# Tuning a minibinder against TusA

The starting design is a 92-residue minibinder that lays its strands and loops against a mostly helical face of the sulfurtransferase TusA from Alphaproteobacteria.

Target sequence: MDEEVTILDATDLRCPLPVLRARKTLKDLPSGKFLDVFATDEAAPADFAAFCEETGHRLVKIAQNGKIYTIRLRRK

Starting design: GLRVTVRYNHRRRRYEIEGPQLDGRFRAHVSLEGTRLRVAFVDRRDNDLRAYLVARVIDKSLPSRGTIWFLDEDSDDDEIILEDAIVRFRNQ

The two are predicted to dock like this:
Amino acid sequence: MDEEVTILDATDLRCPLPVLRARKTLKDLPSGKFLDVFATDEAAPADFAAFCEETGHRLVKIAQNGKIYTIRLRRK
Amino acid sequence: GLRVTVRYNHRRRRYEIEGPQLDGRFRAHVSLEGTRLRVAFVDRRDNDLRAYLVARVIDKSLPSRGTIWFLDEDSDDDEIILEDAIVRFRNQ
Repeated sequence: MDEEVTILDATDLRCPLPVLRARKTLKDLPSGKFLDVFATDEAAPADFAAFCEETGHRLVKIAQNGKIYTIRLRRK
Repeated sequence: GLRVTVRYNHRRRRYEIEGPQLDGRFRAHVSLEGTRLRVAFVDRRDNDLRAYLVARVIDKSLPSRGTIWFLDEDSDDDEIILEDAIVRFRNQ
């Protein structure tokens, strides 16, 4: 079963660009859909946690493989 | 550029923005972690992020230079409008 998840490649972008790009992408998603963000900025996990708390989107999980964070958000 | 004044609110135990702001339509969420100041300006009606300020604050007794990103209200055009910002802290 394939579940469609939108991907945003924000690797090599520095604060605040990953969050700003994710904001734009989330506005185009229906409520409840997921967005996976790939980021390499070490500030990204904290930035996305704050962003979700401030805007109402859900921070579903953060995974890390090497220098790359995969941050899953859910559109409010 | 934009001038932003930050004040620590001892009763609420948080930093807050005072003085000139975007307008009364927005709520400001302020965080300072080490030297990294972030201010998110969120629309009170829908909690959408409309502006974002980042500054490096080494000495609160001196003005700090930062950058503010203004995000367009149009969903198709939230491109970055960058401006220099001067951040200062006000003592209680």

Binder residues Y52, W69 and L71 cover a nonpolar patch around target P16 and L20. Nearby, binder D48 forms salt bridges with target R23 and K27, although binder R50 brings its own positive charge close to both. Binder R36 and R38 pair with target D47, and binder H29 rests on target E54.

All structures and binding effects here are computed predictions, so experiments might show something different. Each variant is compared with the baseline, the best design up to that point.

## L to E at position 49

Binder L49, in a loop, lies against target R23 and F51 and makes a backbone hydrogen bond to R23. Is binding diminished with glutamate here?

Prediction: Yes, greatly. The variant has no reliable bound pose, probably because a charged group is costly to bury where leucine fits.

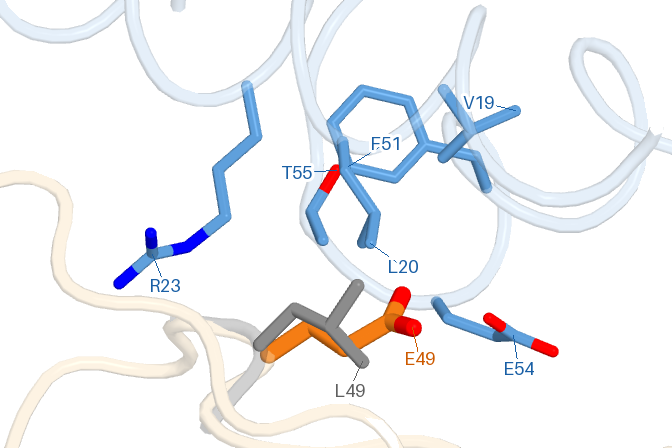
L to E at binder position 49, overlaid on the baseline pose, with the old side chain gray, the new one orange, and target V19, L20, R23, F51, E54 and T55 blue. The close-ups each come from a single predicted structure, whose polar contacts are dashed; a bond that most other predictions lack is treated as absent in the text.

## D to M at position 76

Binder D76 sits in a loop and only grazes target K24. Can a methionine variant out-bind the baseline?

Prediction: No, it falls far short, and its placement on the target becomes uncertain. Losing negative charge near a basic surface may matter, but so faint a contact hardly explains the drop.

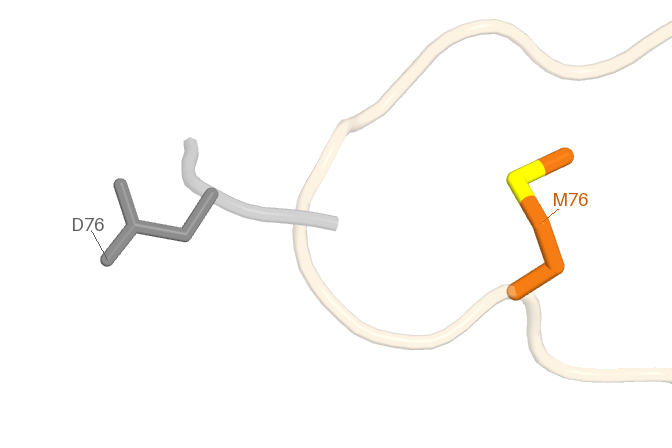
D to M at binder position 76, overlaid on the baseline pose.

## L to W at position 49 and I to F at position 80

Binder L49 nestles against target R23 and F51, while binder I80, on strand 7, just brushes target L20. Suppose both become aromatic. What happens to binding?

Prediction: It probably weakens. No dependable pose emerges. The rings may be too bulky, though their separate effects are unknown.

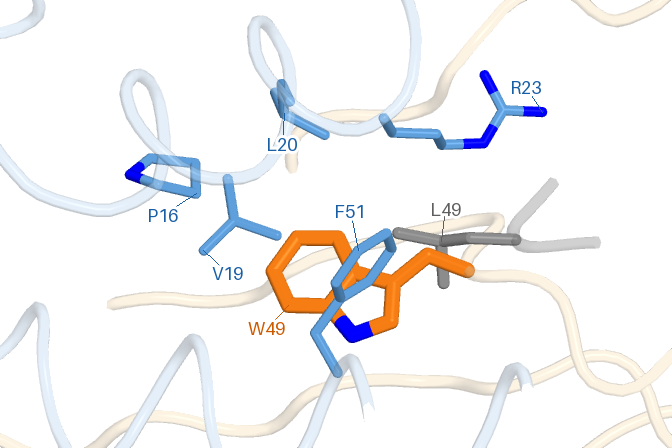
L to W at binder position 49, with target P16, V19, L20, R23 and F51.

## L to I at position 71

Binder L71, on strand 6, rests on target L20 and R23. How does binding shift, if at all, with isoleucine?

Prediction: It shifts upward, and this variant becomes the baseline. I71 touches target R23, binder D77 gains a backbone hydrogen bond to target K24, and binder D78 forms a salt bridge with target K27. Binder R50 also no longer sits close to that lysine. Isoleucine suits strands, and may settle this one so that neighboring charges line up better.

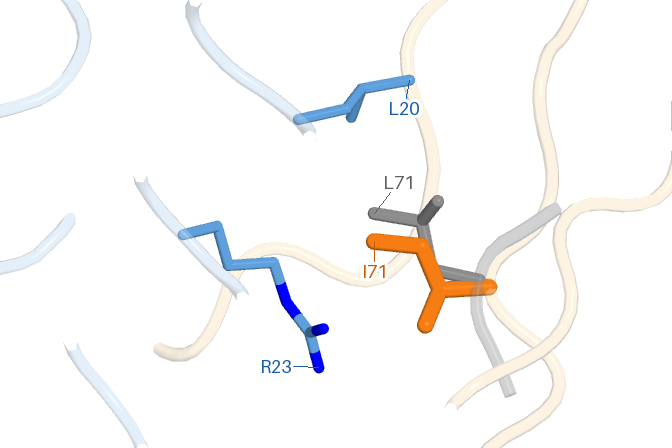
L to I at binder position 71, with target L20 and R23.

## R to L at position 36

Binder R36, on strand 4, forms a salt bridge with target D47. Does leucine diminish binding?

Prediction: Yes. L36 finds no lasting partner, and binder D77 loses its bond to target K24. Binder R27, H29 and R38 pick up contacts, but these apparently cannot make up for the lost charge pair.

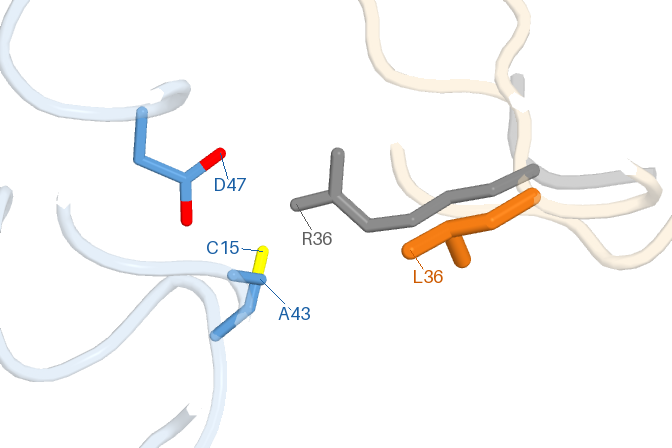
R to L at binder position 36, with target C15, A43 and D47.

## L to E at position 49 and D to Y at position 77

In the binder's loops, L49 contacts target R23 and F51, and D77 makes a backbone hydrogen bond to target K24. Can this double mutation beat the baseline?

Prediction: No, it falls far below, with no trustworthy pose. Glutamate at 49 is very damaging alone in the starting design and could account for this, leaving the tyrosine's effect unknown.

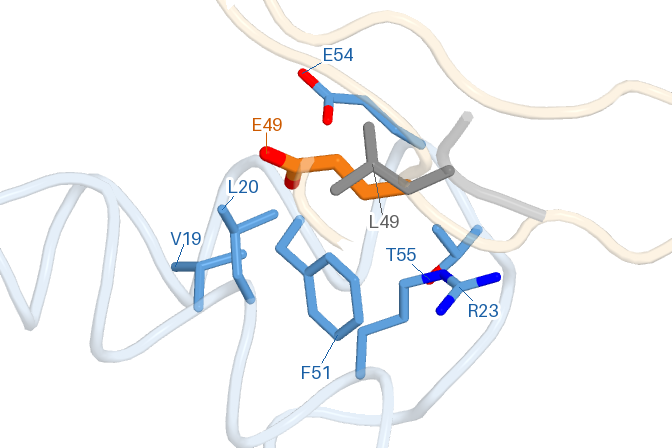
L to E at binder position 49, overlaid on the baseline pose, with target V19, L20, R23, F51, E54 and T55.

## S to I at position 31

Binder S31, on strand 3, has no consistent contact with the target. Suppose isoleucine takes its place. How does binding respond?

Prediction: It likely improves a great deal, and the mutation joins I71 in the baseline. I31 packs against target A46 and A50, whose small side chains plausibly leave room for a larger nonpolar partner. Along the same strand, binder H29 reaches target A50 and binder R27 bonds to the backbone of target E54. These gains seem to outweigh the loss of links from binder D46 to target K76 and from binder D48 to target K27.

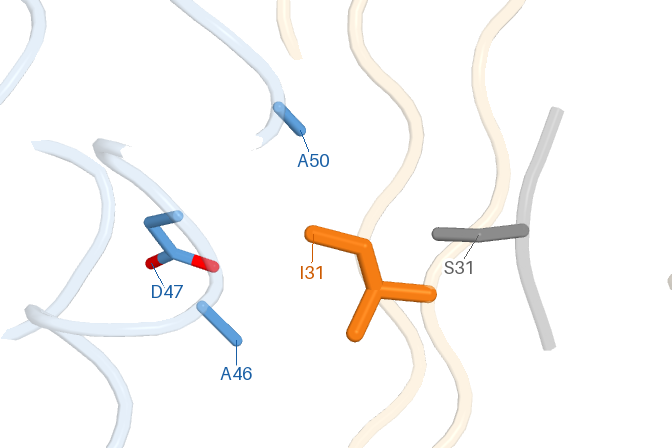
S to I at binder position 31, with target A46, D47 and A50.

## D to E at position 76

In this baseline, binder D76 makes no lasting target contact. Does lengthening it to glutamate shift binding?

Prediction: Not appreciably, so D76 stays. E76 is also unengaged. Unlike methionine, it preserves the loop's negative charge, which may be why it is tolerated.

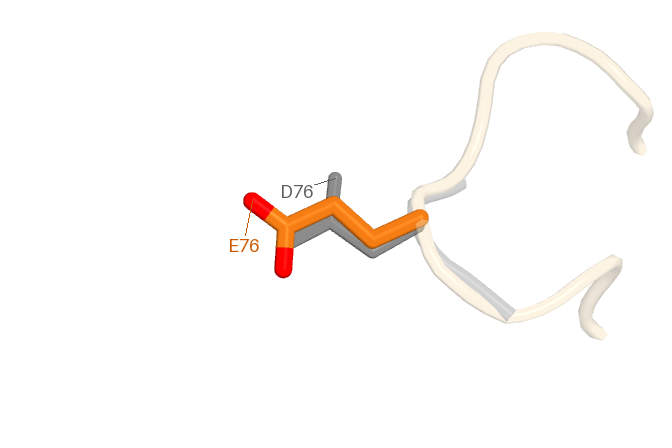
D to E at binder position 76, with no target residue near enough to draw.

## R to K at position 36 and D to F at position 77

Binder R36 now pairs with target D41, close to the like charge of target R14. Binder D77 retains its backbone bond to target K24. Is binding diminished with both mutations?

Prediction: Yes, sharply, and the binder cannot be placed reliably. Lysine's shorter reach, the loop's lost acid, or both could be responsible.

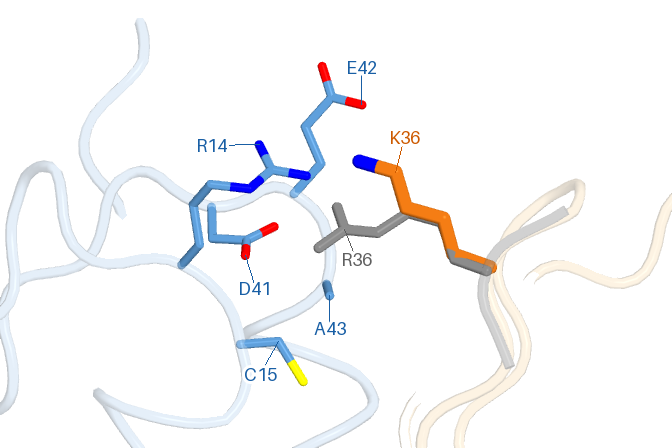
R to K at binder position 36, overlaid on the baseline pose, with target R14, C15, D41, E42 and A43.

## A to L at position 40

Binder A40, on strand 4, has no regular partner on the target. Can a leucine variant bind more tightly than the baseline?

Prediction: No, it falls short. L40 does reach target A50 and F51, and binder D76 gains a backbone bond to target K24, but binder D78 loses its salt bridge with target K27. The added bulk may nudge the binder out of its better fit.

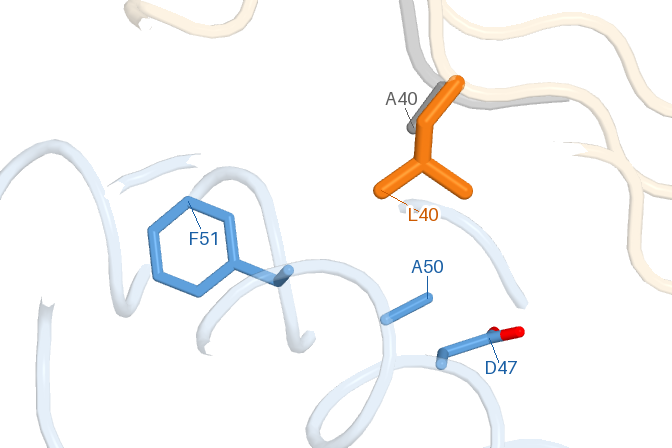
A to L at binder position 40, with target D47, A50 and F51.

## E to F at position 33 and V to F at position 54

Binder E33, on strand 3, skims target A43 and A46. Binder V54, on strand 5, sits against target C15 and P16. What happens if both become phenylalanine?

Prediction: Binding probably weakens severely, and the pose is left in doubt. Crowding at position 54 is plausible, but neither mutation is tested alone.

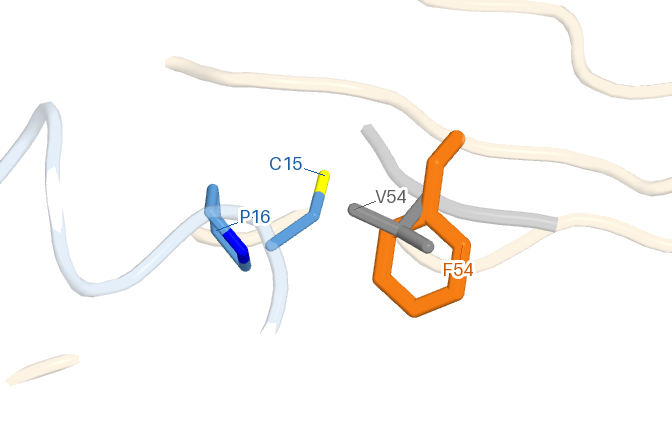
V to F at binder position 54, with target C15 and P16.

## R to V at position 38

From strand 4, binder R38 lies along target C15 and A43 and forms a salt bridge with target D47. Which way, if any, does valine move binding?

Prediction: Steeply downward. V38 scarcely reaches target C15 and D47. Binder R36 switches from target D41 to D47, and binder I31 loses touch with target A46. Arginine seems to supply both the length and the charge this spot needs.

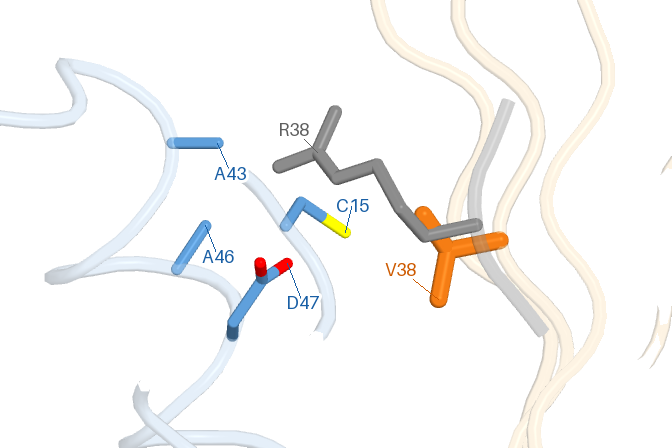
R to V at binder position 38, with target C15, A43, A46 and D47.

## N to Q at position 47

Binder N47, in a loop, leans on target T55. Does glutamine, one carbon longer, diminish binding?

Prediction: Yes, by a wide margin. Q47 makes only glancing contact with target E54, T55 and K76. Binder R27 loses its bond to the target backbone, and binder D78 its salt bridges with target R23 and K27, though binder E73 picks up that lysine. A small mismatch here may disturb the wider interface.

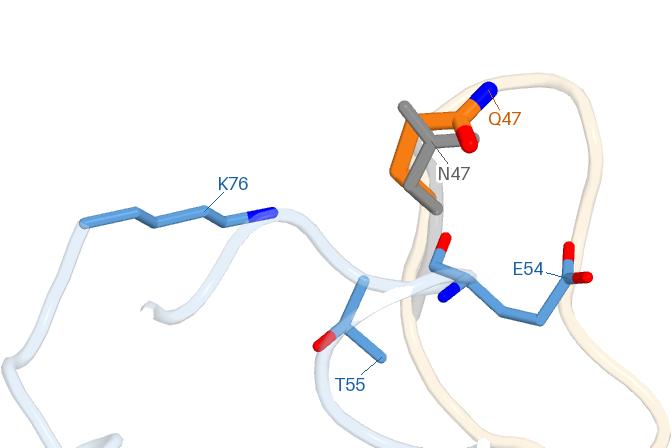
N to Q at binder position 47, with target E54, T55 and K76.

## V to F at position 4 and Y to F at position 52

Binder V4, on strand 1, has no stable target contact. Binder Y52, on strand 5, touches target P16 and hydrogen bonds to target D47. Can phenylalanine at both positions out-bind the baseline?

Prediction: Yes, it can, and both mutations are carried forward. F4 remains unengaged. F52 gives up the hydrogen bond and fits against target C15, P16 and D47, while binder R38 gains a bond to the backbone of target A43. Closer packing without the hydroxyl is a possible reason, but no variant separates the two mutations.

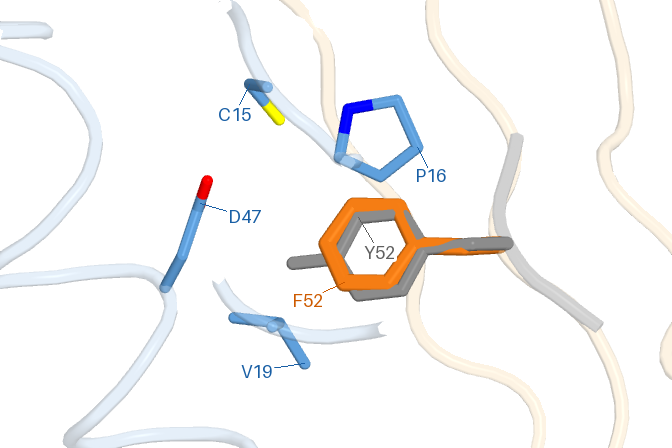
Y to F at binder position 52, with target C15, P16, V19 and D47.

## H to R at position 29

Binder H29, on strand 3, rests on target A50 and E54 and hydrogen bonds to the latter. Suppose arginine is introduced. What becomes of binding?

Prediction: Probably little change, so H29 stays. R29 keeps the packing and forms salt bridges with target E53 and E54. The cost of shedding water and ordering a flexible side chain may cancel that attraction.

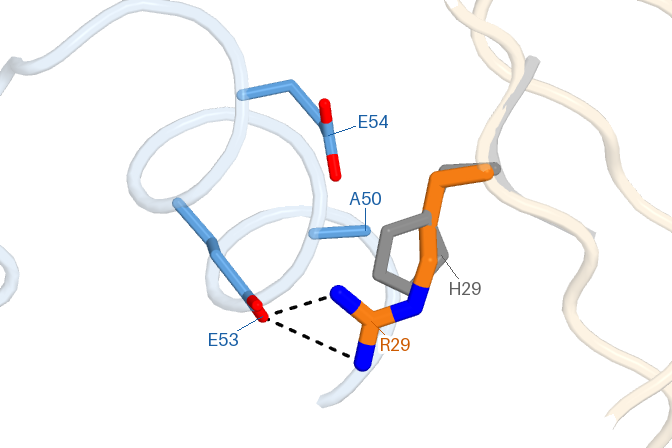
H to R at binder position 29, with target A50, E53 and E54.

## V to R at position 42

Binder V42, on strand 4, presses against target E54. How does binding shift, if at all, with arginine?

Prediction: It shifts far downward, leaving no convincing pose. Despite the acid nearby, there may be room only for a compact side chain.

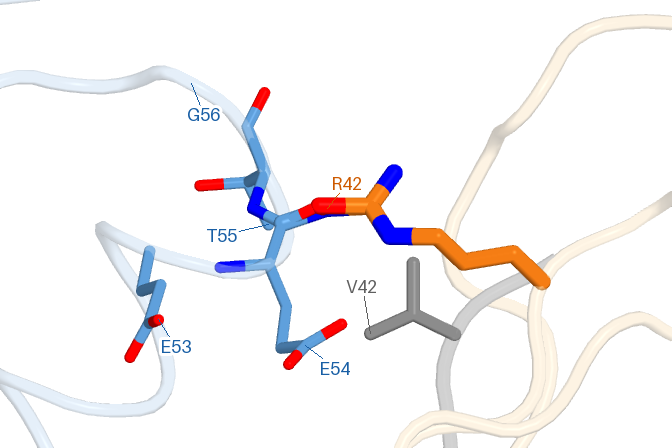
V to R at binder position 42, with target E53, E54, T55 and G56.

## R to Y at position 36

Binder R36 still forms its salt bridge with target D41, near target R14. Is binding diminished with tyrosine?

Prediction: Yes, heavily. Y36 holds no steady contact, binder R38 loses its bond to target A43, and binder V54 comes away from target C15 and P16. As with leucine, the missing charge likely hurts, and the ring may also disturb the fit.

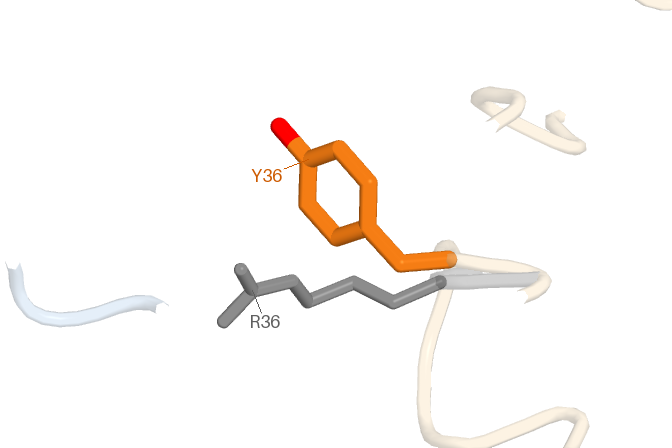
R to Y at binder position 36, with the baseline binder overlaid on the variant's pose.

## E to M at position 33

Binder E33 only lightly touches target A46. Can a methionine variant outdo the baseline?

Prediction: No, it binds more weakly. M33 is just as marginal against target A46, and binder R38 loses its bond to the backbone of target A43. The contacts at position 33 itself do not explain the decline.

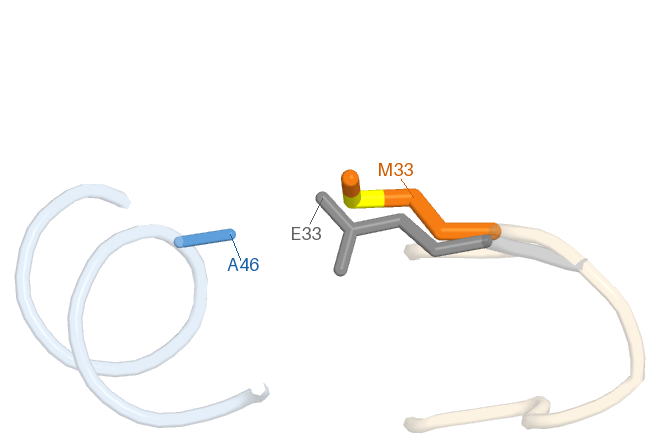
E to M at binder position 33, with target A46.

## The final design

The best design overall combines L to I at position 71, S to I at position 31, V to F at position 4 and Y to F at position 52. It is predicted to bind far better than the start, with a confidently modelled interface.

Final sequence: GLRFTVRYNHRRRRYEIEGPQLDGRFRAHVILEGTRLRVAFVDRRDNDLRAFLVARVIDKSLPSRGTIWFIDEDSDDDEIILEDAIVRFRNQ

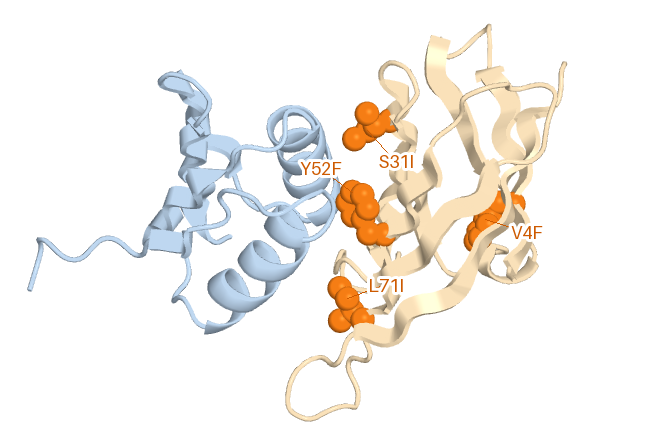
The final complex, with the target pale blue, the binder pale orange and side chains that differ from the start as orange spheres.

## What TusA wants from a binder

The predictions favor nonpolar side chains sized to the surface. Binder I31 over target A46 and A50 gives the largest step up from a single mutation, and isoleucine beats leucine at binder position 71. Binder F52, V54 and W69 cover the patch formed by target C15, P16 and L20, though the benefit of F52 is seen only together with F4. Leucine is preferred at binder position 49, against target R23 and F51.

Around this packing, the predictions favor complementary charge: binder R36 and R38 facing target D41 and D47, and acidic loops, including binder D48 and D78, facing the target helix that carries R23, K24 and K27. Binder position 47 prefers asparagine to glutamine, whereas 29 accepts histidine or arginine and 76 accepts either acid.

The changes expected to weaken binding include uncharged replacements at binder positions 36 and 38, an acid at 49, extra bulk at 40 or arginine at 42, and methionine at 33 or 76. In these models, a new contact is worth having only if it outweighs what it disturbs elsewhere.